Our target was a GT2 family glycosyl transferase from Butyrivibrio, with this sequence: MVTVFTPTYNRAYRLEQLYNSLKRQTSKDFEWIVINDGSTDNTNELFDVWLKEENDFPIIYKEVENGGKHRGINKAVQMASSDAFFIVDSDDYILDDAIEKVNRWFSQIADDDSFAAVSGLKSEPDMKPVGGYGKFEGEYVDCTNLQRHLYNLLDDKAEVYKTSILKKYPFPEFEGEKFVPESLIWDSIARDGYKIRWFNEIIYICEYLPDGLSASSDKKFMESPKGFIAYLNMLETVHDPREVDVFRLQFYQNIINTYGTDRLIEIINMANKMKEEQK

The starting minibinder had this sequence: MMTLEDVKEEFEKIGEDYEELKDRFNNKDLYFLIAAMLWQQVREALKENPENPKEIAKELLEMLKEFAKKYFGDKYEYYFGILEEAIEERLKK

The predicted pose of the binder on its target:
């Protein structure tokens, strides 16, 4: 069984596409957990209707105060009744055989403690895979998330993590902040040696917007400095320090440009306090 | 419009800030704070002088090298190198 988790915030106009893709699944061996992150659109009304329909899969819907996707993931991981945890964003959908494939793939690694996940490919609607196909022999390759570049496994992939592993790696929740880079957790799992089984099969459809992440991500990082600092601190443990220092300088530059020197001094002091609190 | 003389004046102000701040931070934090301030000036100068980017970049690199030698001591090559790479990357565009 797969737990499909969807965080949503003001995406009512996209949710029907996802819901229809779940109704079309060739395998119904899944549950759908939806966390509504405090939407102000008609999301509640959609689920009022959908929860009353005769669905051939369970829907668990919960509204929470707006707090960011990372808090939603932490909550859904505790709500999940399956060890296969599949995040599907509210503006995306999955192919008709996605759940069938995920159940089959996950069964291959479920009892192997050296694995954290399986993964398929994400694609644009025209079936052009995000980041292209991986380059390896056979049906799959096994490696950590930090080693995936060796096999041309580039950009976003459709990972399905063990819920039991995610329970050991909760996202940090910083008061007043609504964003944590997801790679903080994915790369922490990889740093500890857990492998992913990577398949060259598309299971997940999204629109790839490479420029949108850099523009909107800078604002999110600046508004959530503790989350970004935690990410930089993790990167220092797994990457060339010079590469991490380049990212740190870019972040500090954005802070000065937007808020001035006093704010940057504040953030530097914040970063030092966070390092002291980490053993 | 930011001129090279404007950049030189801003570097002098940043040098005064360095002298005031150097005892309040560890060396790594101080270098990042100062590097962020310097990069802001470099970025604006390159943005506002698109006609002669290689000539402007050469002048900026020399100014950065002089600053780094004066204030960063033995660590100047590391932090200068990060800023130099940023300038070189900008010139490819």

All the structures and outcomes here were computed, and none has been checked by experiment.

The first variant changed aspartate 29 to glutamate, leucine 33 to asparagine and tyrosine 78 to leucine. For this binder, the combination was predicted to hinder binding severely. The binder's Leu33 had rested against the target's Leu264, Ile265 and Ile268, while Asp29 and Tyr78 had hydrogen-bonded to target Asn272 and Asp245, respectively. Afterwards, the binder could not be placed reliably. A polar asparagine probably suited that hydrophobic patch poorly, though any of the substitutions could have contributed. The starting design remained the current lead.

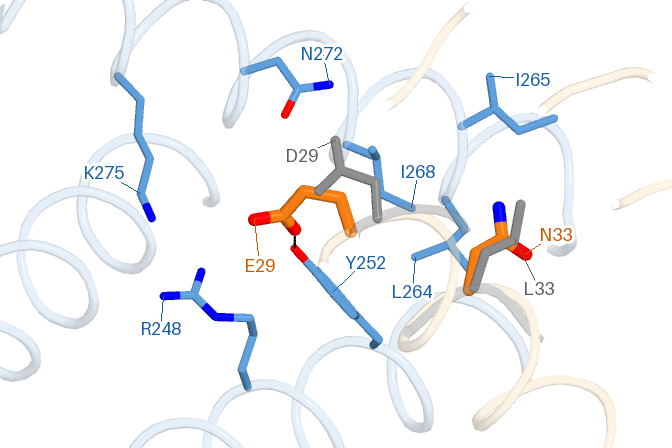
Leucine 33 to asparagine and aspartate 29 to glutamate, with old side chains gray, new ones orange, and target residues, including Leu264, Ile265, Ile268 and Asn272, blue. Dashes in these pictures mark polar contacts in a single prediction; the description keeps to bonds found in a majority of the models.

Next came glutamine 40 to asparagine, in the binder's second helix. Edited this way, the binder was expected to bind more strongly. Gln40 had made a backbone hydrogen bond with target Gln253 and a hydrogen bond to Asn257. Asn40 bonded to Gln253 and lay against Ile256, so the same amide, on a side chain one carbon shorter, may have fitted more snugly. This variant became the current lead.

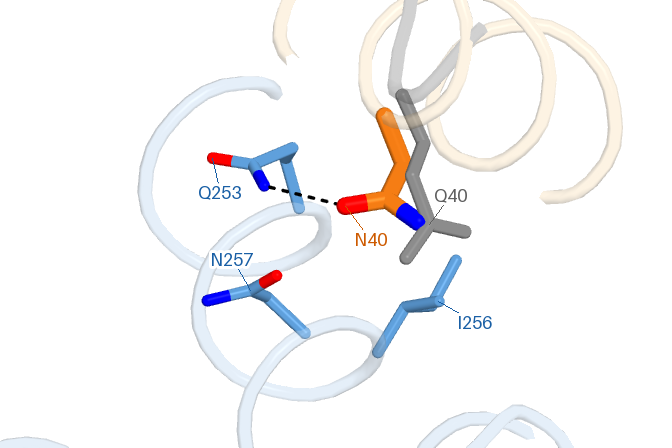
Glutamine 40 to asparagine, beside target Gln253, Ile256 and Asn257.

For alanine 35 to leucine, tyrosine 78 to tryptophan and glutamate 85 to aspartate, the predicted binding outlook was negative. Binder position 35 still only grazed target Leu249. In the fourth helix, Trp78 kept the hydrogen bond to target Asp245 and leaned on Pro241 and Arg242, while Asp85 kept the salt bridge to Arg242. The binder's Asn40 lost its packing against Ile256, but the contacts offered no clear explanation. The substitutions were dropped.

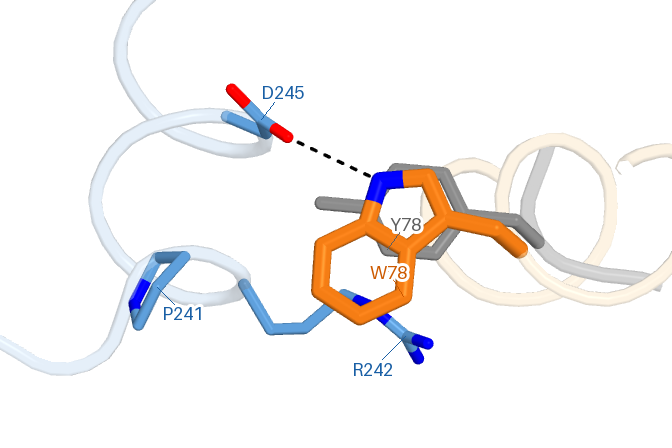
Tyrosine 78 to tryptophan, beside target Pro241, Arg242 and Asp245.

Let's talk about aspartate 29 to alanine, leucine 33 to phenylalanine and alanine 35 to valine. Together they badly hurt predicted binding, and the current lead stood. No dependable bound arrangement emerged, leaving only the old contacts to reason from. Alanine could not supply Asp29's hydrogen bond to target Asn272, and phenylalanine, although hydrophobic, may have been too bulky for the patch that Leu33 had covered. Valine's part was unclear.

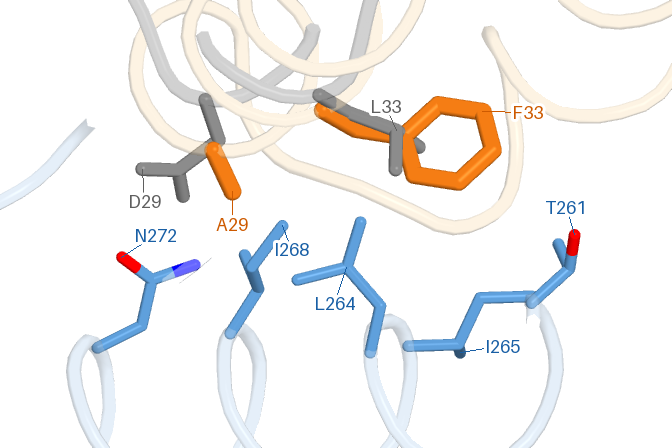
Leucine 33 to phenylalanine and aspartate 29 to alanine, near target Leu264, Ile265, Ile268 and Asn272.

Another variant changed phenylalanine 25 to glutamine, in a binder loop. This substitution was predicted to hinder binding greatly, and it was discarded. The ring had lain against target Ile265 and Ile268, and without it the binder's position became uncertain. Because nothing else was changed, this suggested that those isoleucines needed a hydrophobic cover that a polar amide could not give.

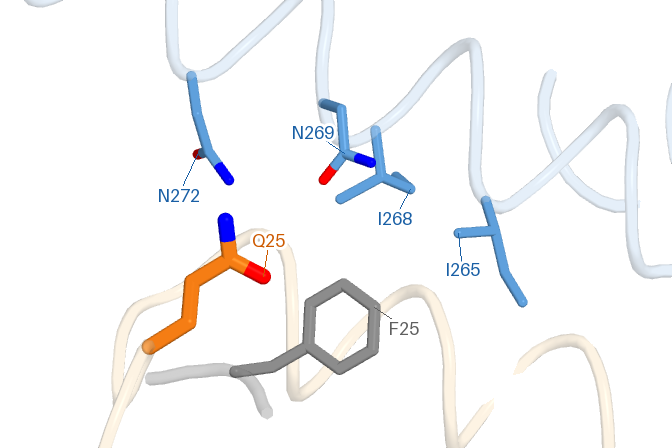
Phenylalanine 25 to glutamine, near target Ile265 and Ile268.

With aspartate 29 to glycine and glutamate 44 to histidine, the binder was expected to bind far less strongly. Gly29 lost the hydrogen bond to target Asn272 and only brushed Ile268. Glu44 had scarcely reached target Asn257, and His44 made no lasting contact. Glycine seemed the likelier cause, since it removed an interacting side chain and tends to loosen helices, but the effects were not separated. Neither substitution was kept.

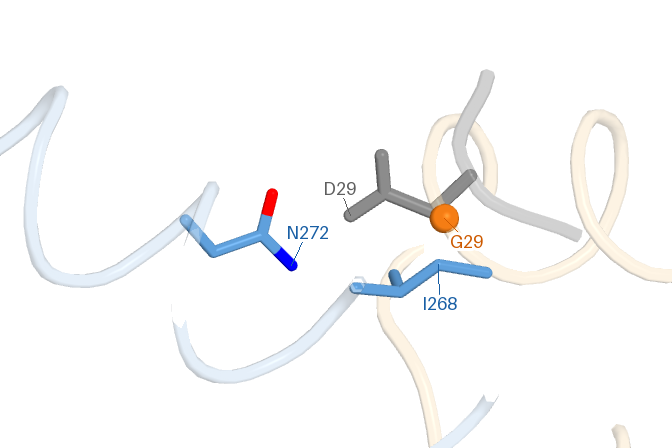
Aspartate 29 to glycine, beside target Ile268 and Asn272.

Then came phenylalanine 32 to methionine, glycine 81 to tyrosine and isoleucine 82 to valine. The computed binding outlook was positive. Met32 kept the old ring's contacts with target Asp245, Arg248 and Tyr252 and also reached Leu249, perhaps because its flexible chain followed the surface better. Tyr81 settled against target Arg242, where glycine had held no steady contact, and Val82 added Asp245 to the packing on Val246 and Leu249.

Elsewhere, binder Lys28 gained a salt bridge to Glu236 and Tyr78 a hydrogen bond to the Pro241 backbone, while Glu85 lost its salt bridge to Arg242. Broader packing plausibly outweighed that loss, though no single substitution could take the credit. All three entered the current lead.

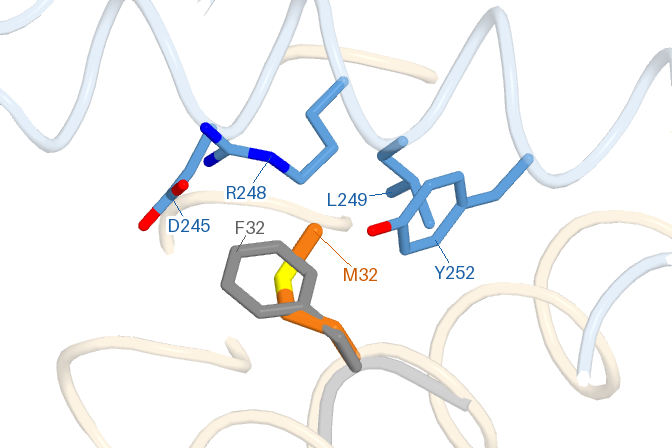
Phenylalanine 32 to methionine, among target Asp245, Arg248, Leu249 and Tyr252.

Now consider lysine 28 to histidine with tryptophan 39 to leucine, both in the second helix. The pair helped predicted binding and was carried forward. Lys28 had paired with target Glu236, but had also sat near the like charge of Arg248. His28 instead packed against and hydrogen-bonded to target Asp245, and, being mostly uncharged, may have eased that repulsion.

The smaller Leu39 preserved tryptophan's contacts with target Leu249 and Gln253. Binder Ala35 gained packing on Leu249, Asn40 on Asn257, and Tyr81 bonded to Glu243, although Arg43 came away from Gln253. Either substitution, or both, could have produced the gain.

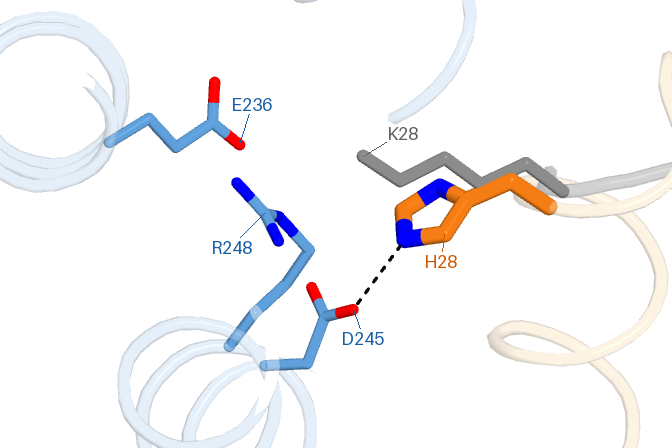
Lysine 28 to histidine, beside target Glu236, Asp245 and Arg248.

The following variant combined alanine 36 to phenylalanine, leucine 39 to glutamate and alanine 86 to leucine. For this binder, that set was a major hindrance to modelled binding and was rejected. No trustworthy complex was obtained. Ala36 had sat against target Tyr252, and Ala86 had skimmed Val246, Leu249 and Gln250, so larger side chains may have crowded the interface. Glutamate would also have put a charge beside the target's hydrophobic Leu249.

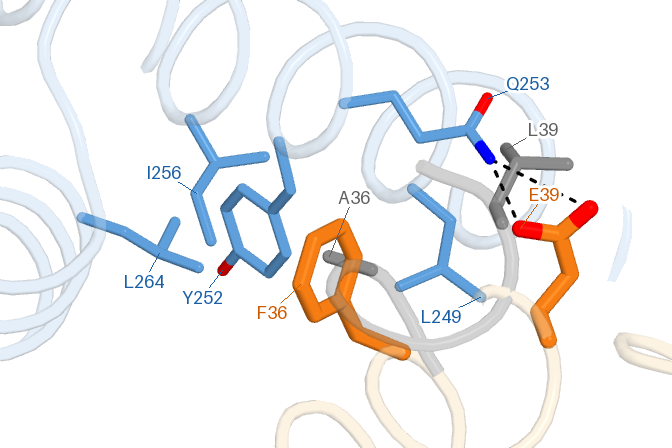
Alanine 36 to phenylalanine and leucine 39 to glutamate, near target Leu249, Tyr252 and Gln253.

Given glutamate 85 to aspartate and arginine 90 to valine, the binder was expected to bind about as strongly as before. Asp85 stayed against target Val246 and formed a salt bridge to Arg242, while Val90 gave up arginine's hydrogen bond to Gln253. Binder Arg43 and Val82 gained packing, but Tyr81 and Glu89 lost hydrogen bonds. The gains and losses apparently cancelled, and the current lead was unchanged.

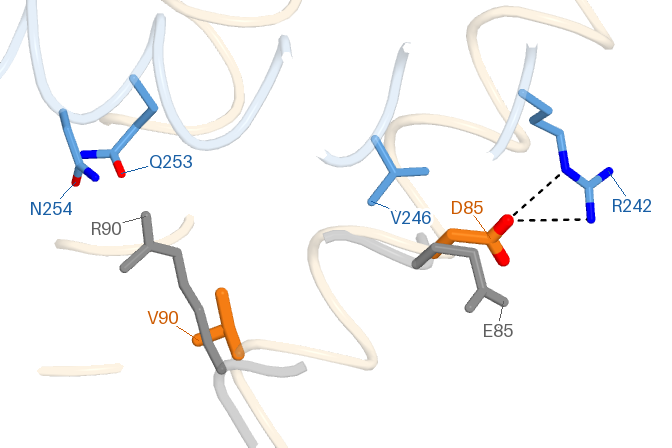
Glutamate 85 to aspartate and arginine 90 to valine, near target Arg242, Val246 and Gln253.

For leucine 39 to phenylalanine, the predicted outlook was neutral. The ring kept leucine's contacts with target Leu249 and Gln253 and added Gln250. Binder Ala86 gained packing on Leu249 and Arg90 bonded to the Gln250 backbone, while Glu89 lost its bond to Gln250. Position 39 seemed to accept a larger hydrophobic group without profiting from it, and leucine stayed.

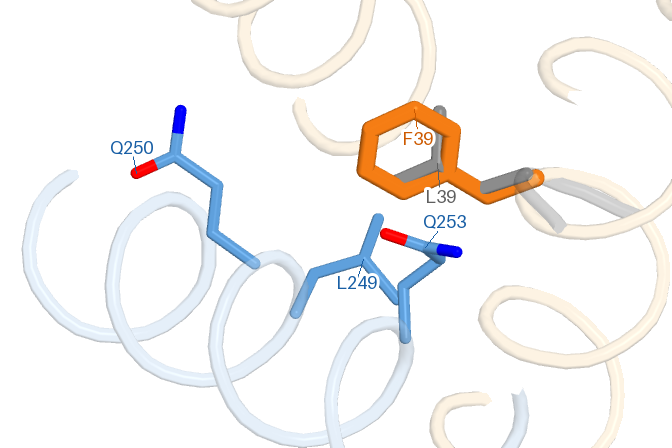
Leucine 39 to phenylalanine, beside target Leu249, Gln250 and Gln253.

Let's turn to phenylalanine 25 to leucine. It hurt predicted binding and was not kept. Leu25 lost the packing on target Ile265 and Ile268 and only grazed Asn269, while binder His28 lost its packing on Asp245. Taken with the glutamine result, this implied that hydrophobicity alone was insufficient, and that the loop needed the ring's reach or flat face.

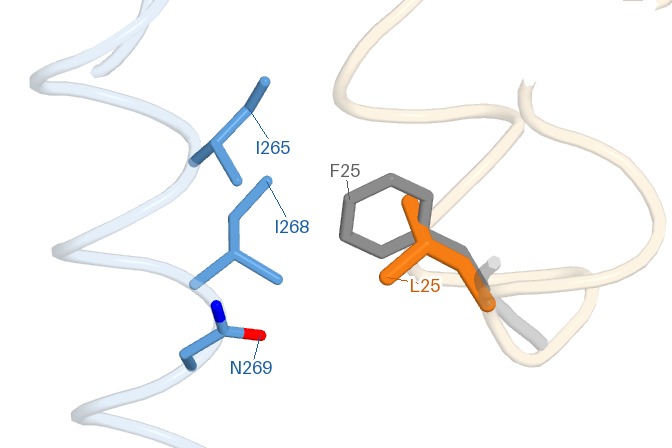
Phenylalanine 25 to leucine, near target Ile265, Ile268 and Asn269.

Alanine 36 to leucine came paired with tyrosine 81 to histidine. For this binder, the pair was computed to hinder binding. Leu36 reached beyond target Tyr252 to Leu249, Gln253 and Ile256, but binder Met32 lost Tyr252, and Leu33 lost Leu264 and Ile265. The larger side chain may have gained contacts by propping its neighbours away. His81 also stayed on target Arg242 without tyrosine's hydrogen bond to Glu243, so the cost could have been shared. The current lead held.

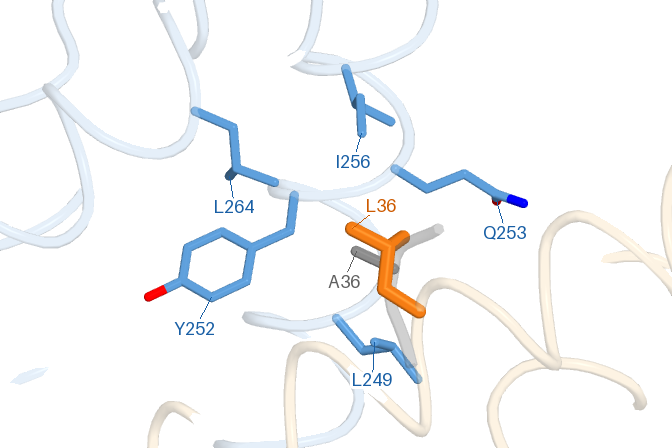
Alanine 36 to leucine, among target Leu249, Tyr252, Gln253 and Ile256.

With aspartate 29 to serine, alanine 35 to leucine and arginine 43 to leucine, the binder was expected to bind roughly as strongly, and the current lead stayed. Ser29 lost the packing on target Ile268 but kept the Asn272 hydrogen bond, which may explain why this variant fared better than the one with glycine there. Leu35 touched target Leu249 as alanine had. Leu43 traded arginine's contacts with Asn254 and Asn257 for packing on Gln253, and contacts elsewhere shifted in both directions.

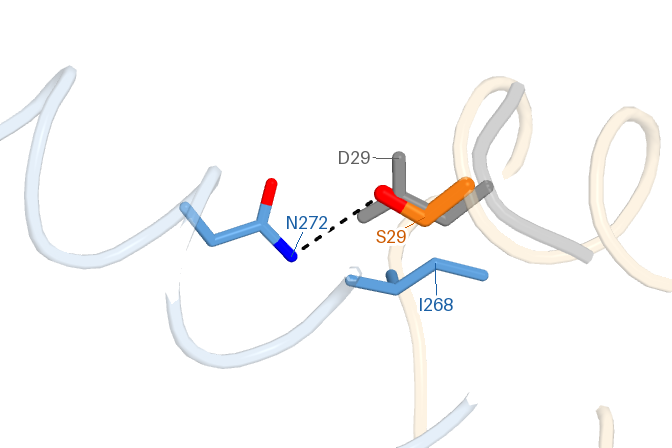
Aspartate 29 to serine, beside target Ile268 and Asn272.

The best design overall therefore carried lysine 28 to histidine, phenylalanine 32 to methionine, tryptophan 39 to leucine, glutamine 40 to asparagine, glycine 81 to tyrosine and isoleucine 82 to valine. It was predicted to bind far better than the starting design, with a confidently modelled interface.

Its sequence was: MMTLEDVKEEFEKIGEDYEELKDRFNNHDLYMLIAAMLLNQVREALKENPENPKEIAKELLEMLKEFAKKYFGDKYEYYFYVLEEAIEERLKK

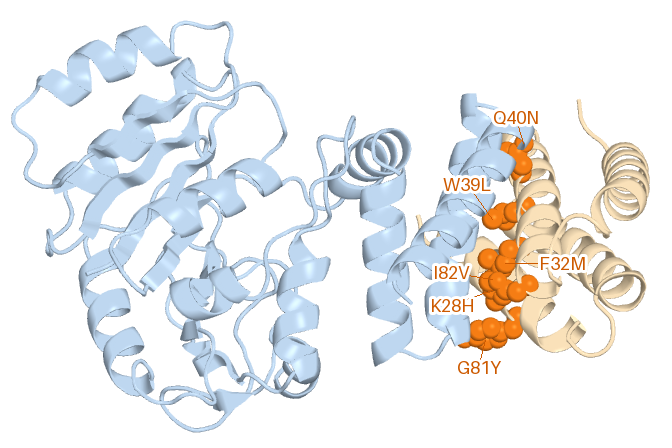
The whole final complex, with the target pale blue, the binder pale orange and side chains that differ from the start as orange spheres.

So what did this target want from a binder? The predictions favored hydrophobic cover for its Leu264, Ile265 and Ile268, supplied by an aromatic ring at binder position 25 and leucine at 33, with a short hydrogen-bonding side chain at 29 facing target Asn272. Along the same binder helix, they favored a small residue at 36, a hydrophobic one at 39 and asparagine at 40. Binder His28, Met32, Tyr78, Tyr81 and Val82 engaged the target between Pro241 and Tyr252, although the evidence for them came only from combined substitutions.

The predictions argued most directly against losing the ring at binder position 25, and more tentatively against glycine or alanine at 29, polar or charged groups at 33 and 39, and extra bulk at 33 or 36. Added contacts did not reliably improve predicted binding, particularly when neighbouring residues lost theirs.